User: The target is the helix-turn-helix domain-containing protein from Hyphomicrobiales, perhaps one domain of it. Every effect on binding discussed here comes from a structure prediction model's scoring of the interface, so structures and outcomes alike are computed, not measured.

Target sequence: MLRGISKHQSYDIAETARILRVARGTVARWLKGGLPAIRDRKPYLIQGADLIAFHSERKAPAQKCRLAQCYCFRCHVPRSPALGMADLVIAGGPTGNLQALCEVCTTPMHKRVSLKHLDALRADLDVTIKQAPARITE

Starting binder, the first parent: GEEEEEEEMIEEMISLFSNIFYDAGVDIDRIVDLAEEAVGKKKKSVEKIFSDEIEILSEELEEEYLEEFEDILEEFLENQ

The two are predicted to dock like this:
């Protein structure tokens, strides 16, 4: 059950955003993504029961991305890099930015990874290392 | 044109932060909202917008995720 939402009440967009502590734009995207609303006049009203059901259906899987996966924001799930290929951009610290394209929709994906896992990454992916100009640190 | 450049920047911001938000269990739509608010703004305003979100998230997230968020933001701002 969502905090502050009663299944027996209706809410406009502003109230929904305020109670759930999200931006109005987030609520608007929920409406585009299938959240039902009463739209025959303004303000549009969203039933609390529909908010609860919508969030139950959208509840993210418990699984985090595997080391060789990135989250694809367009597919809404972890995905593997297209063609098993990724770039690893490093800038002199202990981490780098793994960059790839989604294997399904080709949307760019990014993931910060520890460089100590490079061998494990290369067990699954063809990783090309790219470097910024070196910075000298003593 | 200009509208396409803004959309490309919005998508870049979303792609940079979406993995950390997903792994931390934060609603991805929050990064979309941040990116839409931040696009086209000065570097200091972008930093403020994202820092305010970090402060809100600090009540719910482990420090490791917050540090990663800040690192990604710093790199993004340096490349602008």

The parent is always the best design so far. The first design changes the binder's helix 1: p.Tyr22Phe. How does it fare?

Advisor: It ranks lower than the parent, which stays. In the parent, Tyr22's side chain hydrogen-bonds to the backbone of the target's Gln63 and packs against the target's Lys64, Cys65, Tyr71 and Pro78. The model finds no placement of the variant it trusts, so its new contacts can't be read. Phe keeps the aromatic ring but lacks the hydroxyl, so the lost hydrogen bond probably matters.

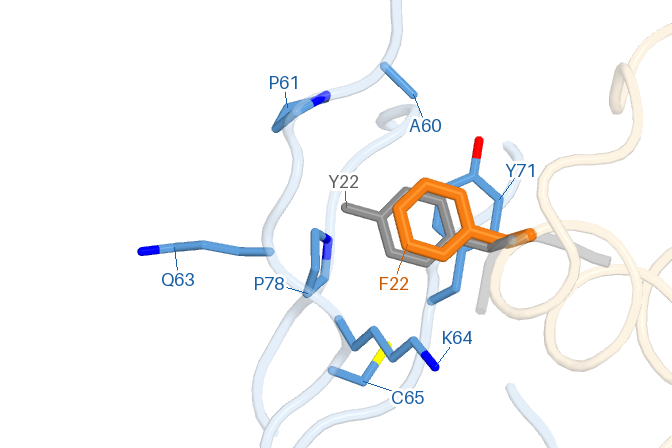
With the old side chain in gray, the new one in orange and the target in blue, p.Tyr22Phe is laid onto the earlier pose near target residues Gln63, Lys64, Cys65, Tyr71 and Pro78. The close-ups each come from a single predicted structure, whose polar contacts are dashed; some don't hold up in repeat predictions, and the text doesn't count them.

User: Next, at the start of helix 2: p.Asp29Met. What does the model predict?

Advisor: This change is predicted to be harmful, and the parent is kept. Asp29 has several partners on the target: salt bridges with Arg29 and Arg58, a hydrogen bond to Trp30, packing on Thr26, and a hydrogen bond from its own backbone to Arg29. Met carries no charge, so it can't form either salt bridge, which likely explains the drop. The variant's own pose is too uncertain to show what replaces them.

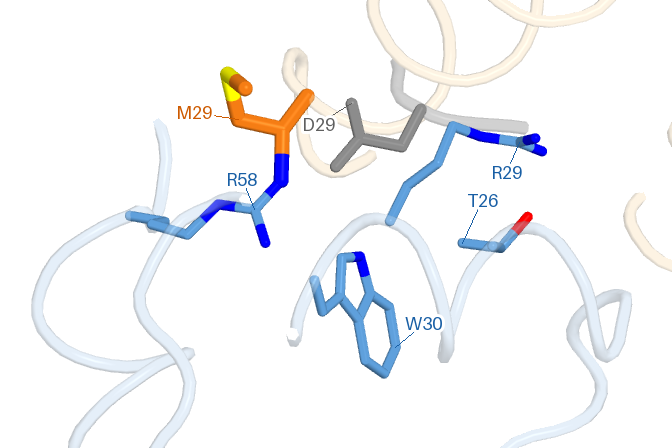
p.Asp29Met is shown beside target residues Thr26, Arg29, Trp30 and Arg58.

User: Two positions earlier, in the loop between helices 1 and 2, there is p.Asp27Tyr. Does the parent change?

Advisor: No, the design is a poorer predicted binder. Asp27 only grazes the target's Trp30 and Arg58, so few contacts are at stake. One possible reason is that Tyr removes a negative charge close to the positively charged Arg58. Without a dependable pose for Tyr27, that stays tentative.

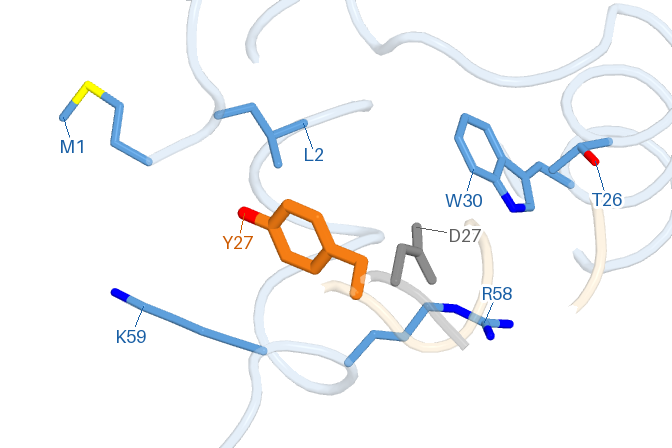
p.Asp27Tyr is shown near target residues Trp30, Arg58 and Lys59.

User: Back in helix 1, consider p.Asn19Leu. Polar to greasy: what happens?

Advisor: It ranks far lower, so Asn19 stays. The Asn19 side chain hydrogen-bonds to the backbone of the target's Tyr71 and also rests on Tyr71 and Lys111. Leu is of similar size but can't make a side-chain hydrogen bond, a likely reason for so large a fall. Again, the model offers no reliable view of the new side chain.

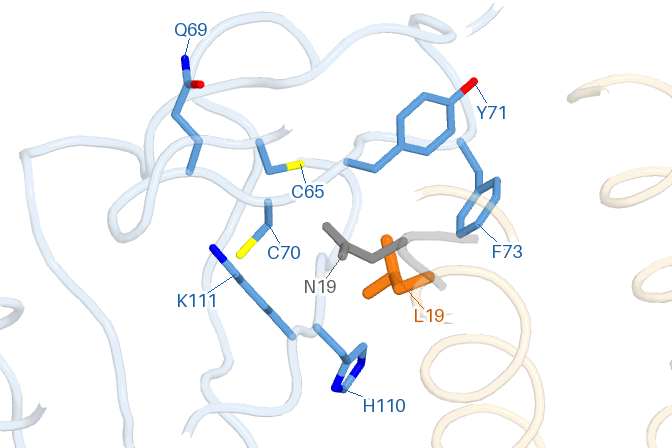
p.Asn19Leu is shown beside target residues Tyr71, Phe73, His110 and Lys111.

User: Helix 4 now, with a reversal of charge: p.Glu68Arg. How does it rank?

Advisor: Lower than the parent, which is retained. Glu68 lies against the target's Arg112. Arg in its place would set two positive charges near each other, and that repulsion plausibly accounts for the loss. The predicted pose is not firm enough to check it.

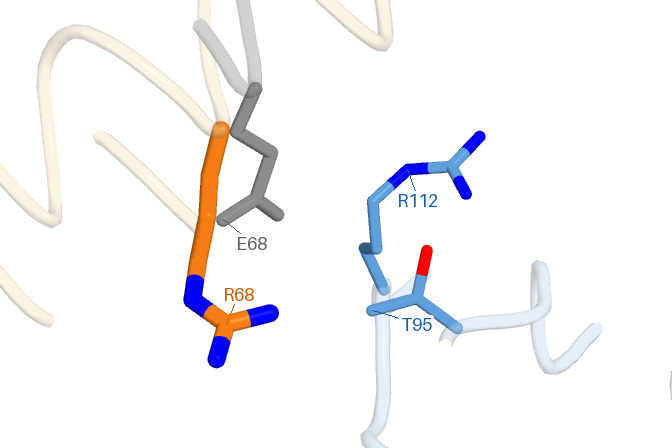
p.Glu68Arg is shown close to target residues Thr95 and Arg112.

User: The next design makes two changes in helix 1 together: p.Glu11Arg and p.Tyr22Arg. What is their joint effect?

Advisor: Together they are predicted to be strongly harmful, and neither is carried forward. Glu11 forms a salt bridge with the target's Arg74, while Tyr22 has the Gln63 hydrogen bond and the packing described earlier. Arg11 would face Arg74 with like charge, and Arg22 lacks an aromatic ring. Either could contribute; the pair can't be split, and the model settles on no convincing pose.

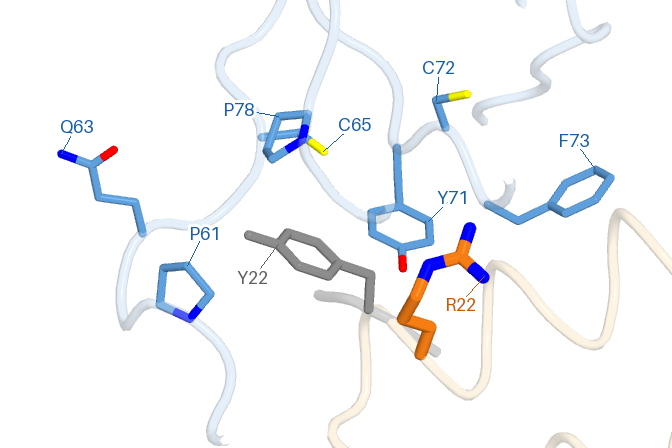
p.Tyr22Arg is laid onto the earlier pose near target residues Gln63, Cys65, Tyr71 and Pro78.

User: Another pair: p.Ile14Val in helix 1 and p.Glu36Leu in helix 2. Better or worse than the parent?

Advisor: Worse: the pair makes a poorer predicted binder, and both positions revert. Ile14 packs on the target's Phe73, and Val is a slightly smaller hydrophobic. Glu36 has a salt bridge with the target's Arg29, which uncharged Leu can't form. Losing that charge pair seems the more obvious cost, but the two effects are not separated, nor is the variant's pose trustworthy.

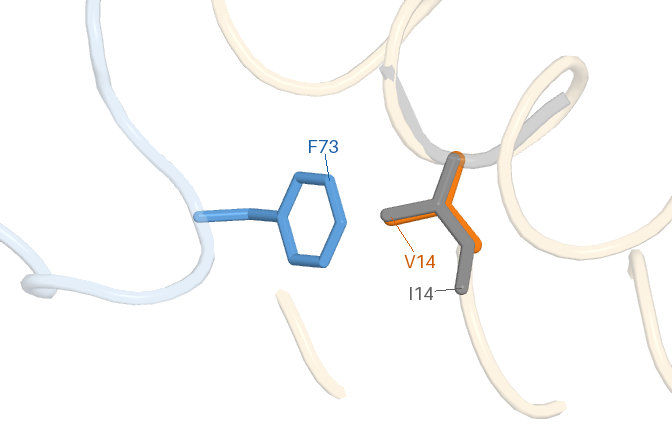
p.Ile14Val is laid onto the earlier pose beside the target's Phe73.

User: Two more changes in helix 1: p.Leu16Lys and p.Asp23Ser. What does the prediction say?

Advisor: The design ranks far lower, and the parent holds. Leu16 packs on the target's His110, and Asp23's side chain hydrogen-bonds to the backbone of Cys65. Lys puts a charge where a hydrophobic side chain had been, and Ser is shorter and uncharged. Those differences may both hurt, but no clear pose emerges and the blame can't be divided.

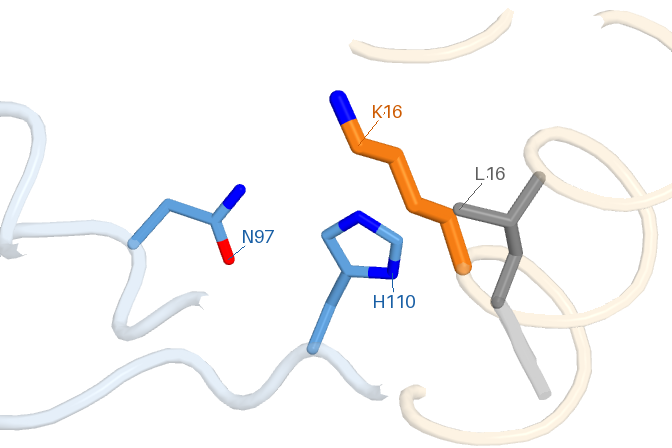
p.Leu16Lys is shown near target residues Asn97 and His110.

User: Now p.Glu12Met in helix 1 with p.Asp71Glu in helix 4. Where does this pair land?

Advisor: It ranks higher than the parent, and both changes are carried forward. Asp71 merely brushes the target's Arg112, whereas Glu71 packs on it and forms a salt bridge. Glu keeps the negative charge on a longer side chain, which may help it reach. Residue 12 has no lasting contact with the target before or after, and Tyr22 gains packing on Pro61. The contacts point towards Glu71, but Met12's share is unknown.

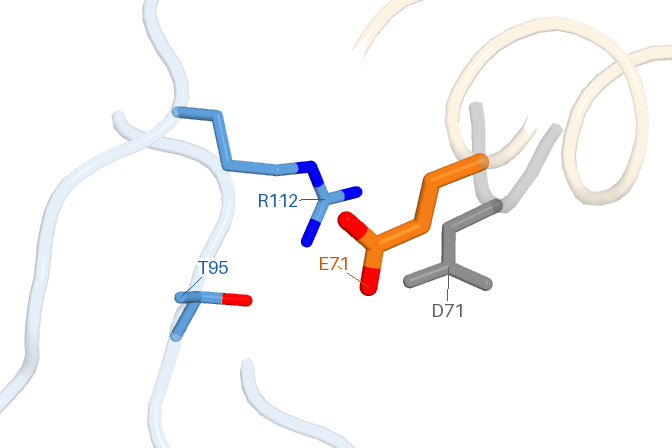
p.Asp71Glu is shown beside target residues Thr95 and Arg112.

User: With Met12 and Glu71 in the parent, helix 2 gets p.Arg30Ile. What is the effect?

Advisor: Essentially none: the change is predicted to be harmless, and the parent keeps Arg30. The old side chain only skims the target's Val22 and Thr26, and Ile30 only skims Arg29. With so little contact either way, the level result is unsurprising.

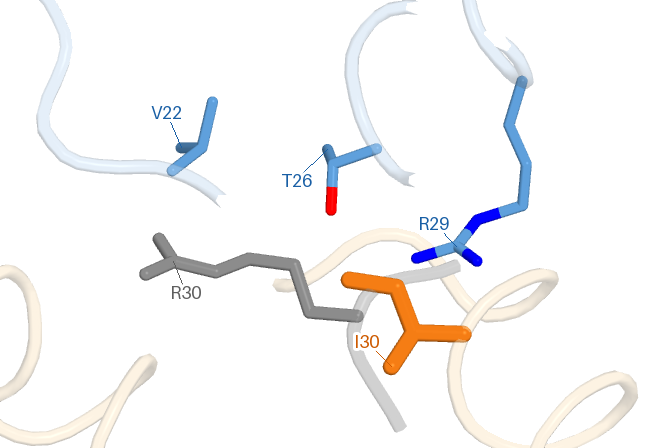
p.Arg30Ile is shown near target residues Val22, Thr26 and Arg29.

User: Position 11 returns, alone this time: p.Glu11Asp. How does the shorter acid do?

Advisor: It ranks about level with the parent, so Glu11 stays. Asp11 still packs on the target's Phe73 and keeps the salt bridge with Arg74; the preserved negative charge probably explains the tie. Elsewhere, Asp23 loses its hydrogen bond to the backbone of the target's Cys65, while Asp33 gains one to the backbone of Ala23.

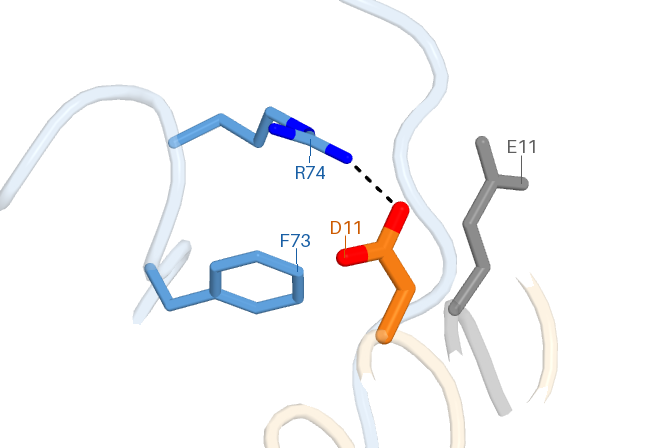
p.Glu11Asp is shown beside target residues Phe73 and Arg74.

User: In helix 2, p.Val32Ala trims a hydrophobic side chain. Does that help or hurt?

Advisor: It is a far better predicted binder, and Ala32 is carried forward. Val32 packs on the target's Arg29; Ala32 packs on both Arg29 and His76. The pose shifts as well: Met12 and Ser15 now pack on His110, and Ser15's side chain hydrogen-bonds to that residue's backbone. Asp27's salt bridge with Arg58 and Ile28's packing on Tyr71 are lost. A smaller side chain may let the binder settle differently, with the gains outweighing the losses.

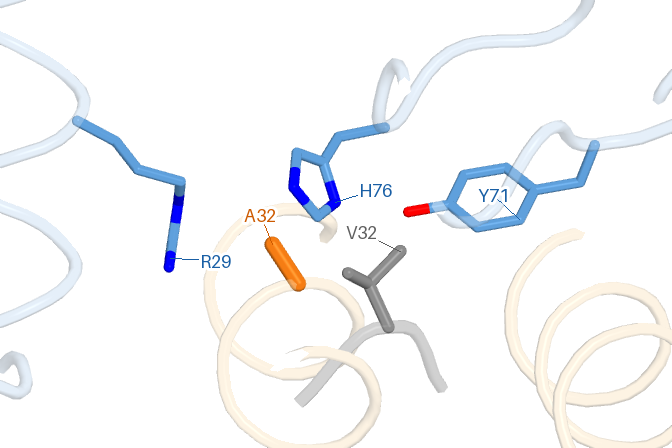
p.Val32Ala is shown with the old binder laid onto the new pose, near target residues Arg29, Tyr71 and His76.

User: From that new parent, helix 4 gets p.Glu75Ala. What follows?

Advisor: The design ranks lower, and Glu75 is kept. Glu75 has a salt bridge with the target's Arg112, but Ala75 hardly meets it, having no charge to offer. The contacts of Met12 and Ser15 with His110 also vanish. New ones appear, including salt bridges from Glu7 to the target's Arg29 and from Glu11 to its Lys32, yet they don't make up the difference.

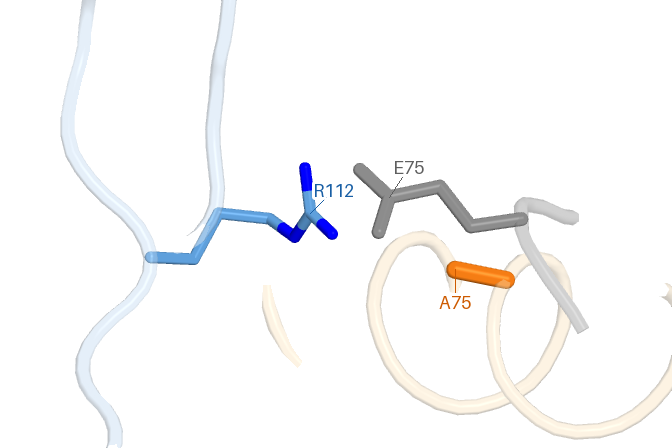
p.Glu75Ala is shown with the old binder laid onto the new pose, beside the target's Arg112.

User: Next come two neighbors in helix 2, p.Ala35Met and p.Glu36Asn. How do they do together?

Advisor: They are predicted to be harmful as a pair, and the parent is unchanged. Met35 still packs on the target's Phe73, as Ala35 does. Glu36, however, packs on and salt-bridges Arg29, and Asn36 holds no steady contact. Asn has no charge, so losing that bridge is the likelier cause, though Met35 isn't cleared. Asp29 also loses its packing on Trp30, and Ala32 its packing on Arg29.

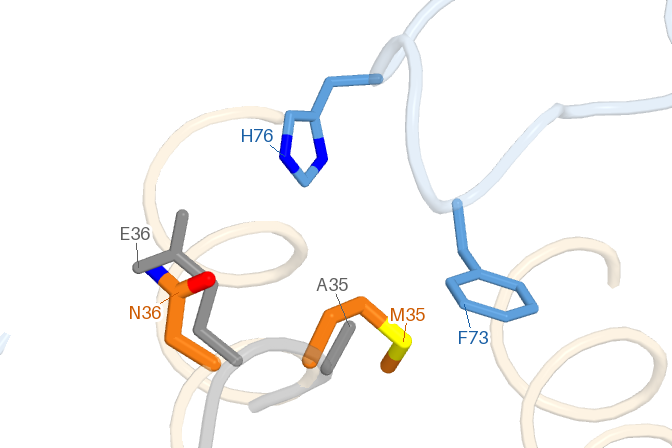
p.Glu36Asn and p.Ala35Met are shown with the old binder laid onto the new pose, near target residues Phe73 and His76.

User: Then p.Glu11Phe in helix 1 joins p.Val26Phe in the following loop. What is the outcome?

Advisor: A poorer predicted binder, so neither change is kept. Phe11 packs on the target's Phe73, Thr107 and Pro108, but gives up the salt bridge with Arg74 because it has no charge. Phe26 gains a hydrogen bond from its backbone to Gln63, where Val26 made only slight contact. Ala32 loses its packing on Arg29. The broader contact at position 11 evidently doesn't rescue the pair, but which change costs more is unresolved.

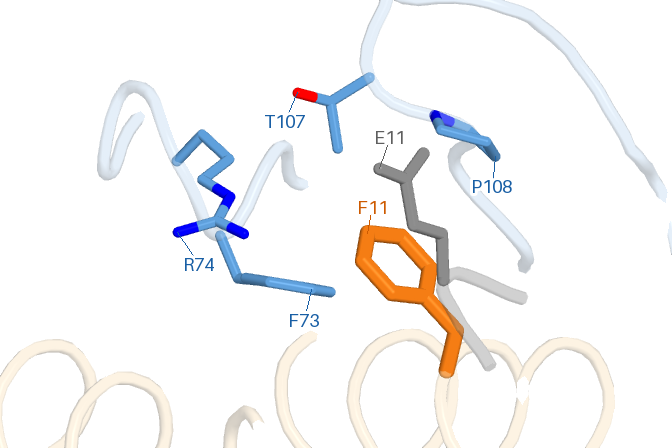
p.Glu11Phe is shown beside target residues Phe73, Arg74, Thr107 and Pro108.

User: What about p.Lys44Glu in helix 3, another charge reversal?

Advisor: It makes no real difference to the ranking, and the parent keeps Lys44. Neither Lys44 nor Glu44 has a steady contact with the target, so even a reversed charge probably has little to act on here.

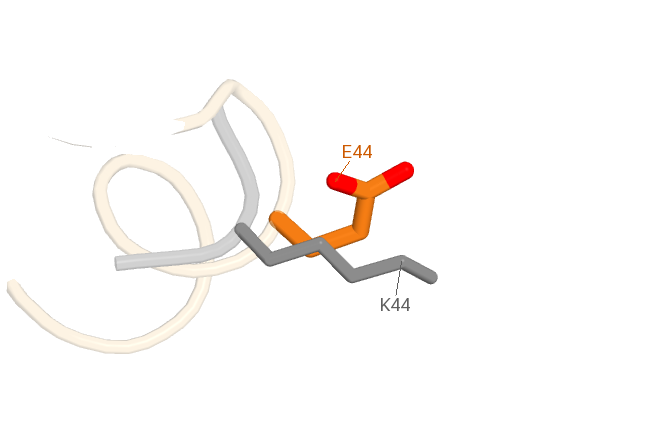
p.Lys44Glu is shown, with no target residue close enough to draw.

User: Also in helix 3, there is p.Val46Ala. Does it behave the same way?

Advisor: No, it ranks lower, and Val46 stays. Neither side chain steadily touches the target, so direct contacts at this position don't explain the result. The pose does shift: Met12 and Ser15 lose His110, while Glu7 and Ile14 reach the target's Arg29 and Glu11 reaches Lys32. Why a distant trim goes with that shift is not clear from the contacts.

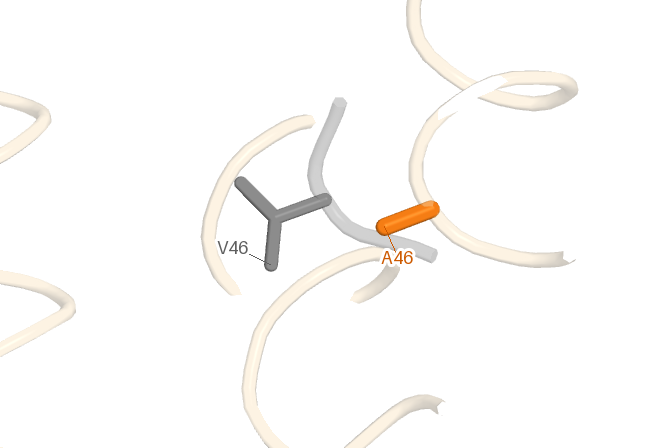
p.Val46Ala is shown with the old binder laid onto the new pose, with no target residue close enough to draw.

User: Two earlier positions come back as p.Tyr22Gln and p.Glu75Asp. How does this design rank?

Advisor: Far lower, leaving the parent in place. In the parent, Tyr22's backbone hydrogen-bonds to the target's Gln63, and its side chain packs on Gln63, Lys64, Cys65, Tyr71 and Pro78. Gln22's side chain bonds to the backbone of Gln63, but its packing shrinks to Tyr71. Asp75 preserves the salt bridge with Arg112. Losing the aromatic ring therefore looks the heavier cost, though the pair isn't separated. The pose also shifts, and Met12 and Ser15 lose His110.

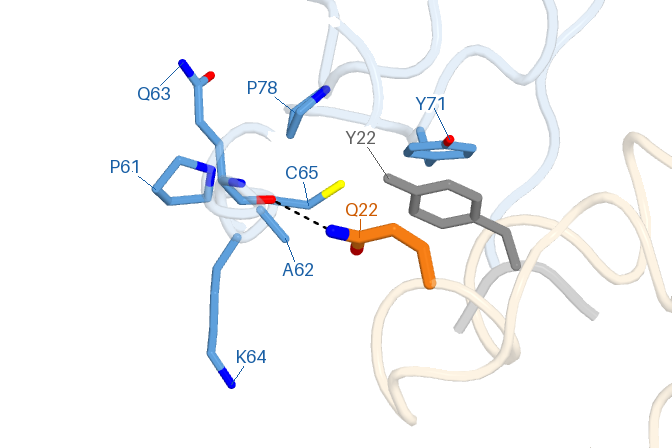
p.Tyr22Gln is shown near target residues Gln63, Lys64, Cys65, Tyr71 and Pro78.

User: And p.Tyr65Phe, in helix 4?

Advisor: That change is predicted to be neutral, and Tyr65 remains in the parent. Tyr65 just grazes the target's Lys64, and Phe65 has no steady contact, so the hydroxyl probably contributes little here. Glu78 gains a salt bridge with the target's Arg135, without any visible benefit to the ranking.

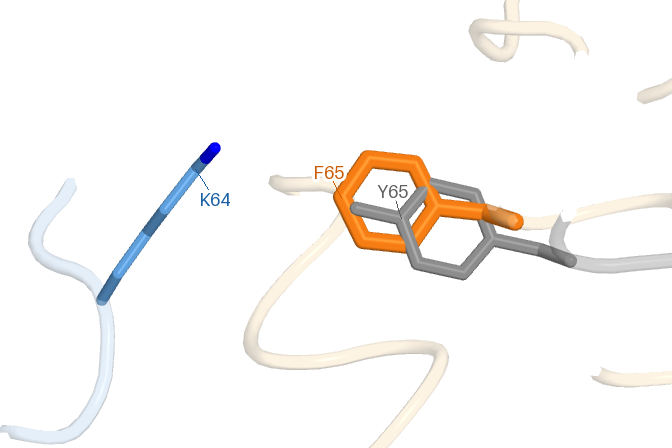
p.Tyr65Phe is shown near the target's Lys64.

User: Which design stands as the best overall, and what does it carry?

Advisor: The best is the parent carrying p.Glu12Met, p.Asp71Glu and p.Val32Ala. It ranks far higher than the starting design, and its predicted interface is confident.

Final binder: GEEEEEEEMIEMMISLFSNIFYDAGVDIDRIADLAEEAVGKKKKSVEKIFSDEIEILSEELEEEYLEEFEEILEEFLENQ

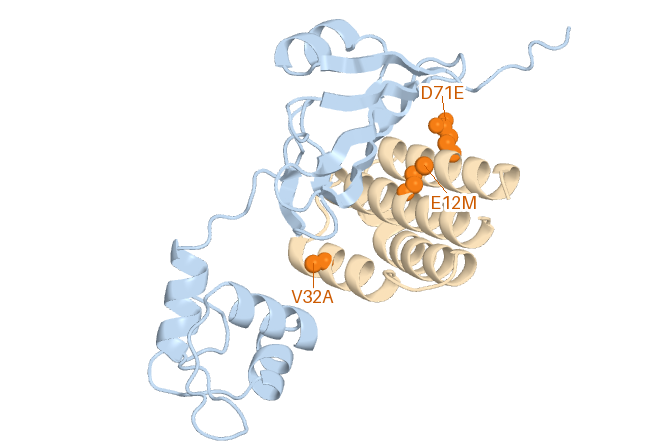
The whole final complex shows the target in pale blue and the binder in pale orange, with the changed side chains at positions 12, 32 and 71 as orange spheres.

User: So what does this target want from a binder?

Advisor: The predictions favor negative charge opposite the target's arginines. On the binder, that means Asp29 and Glu36 towards Arg29 and Arg58, Glu11 towards Arg74, and Glu68, Glu71 and Glu75 around Arg112. Single changes support Asp29, Glu68 and Glu75; the evidence for Glu36 and Glu71 comes only from paired changes. At position 11, Asp does as well as Glu, while Arg and Phe appear only in poorer pairs.

Helix 1 needs more specific side chains. Tyr22 is favored for both its ring and its hydroxyl: Phe alone ranks lower, and Arg and Gln do badly in pairs. Asn19 is favored for its hydrogen bond to Tyr71's backbone. Leu16 and Asp23 look worth keeping, but were only changed together.

At position 32, small is favored: Ala is far better than Val. Positions 30, 44 and 65 tolerate the changes tried. Val46 is a caution, since it matters in the predictions without touching the target.

What to avoid, then, is positive charge facing the arginines, uncharged replacements for the acids that pair with them, and the loss of Tyr22 or Asn19. Whether any of these designs really binds remains unknown.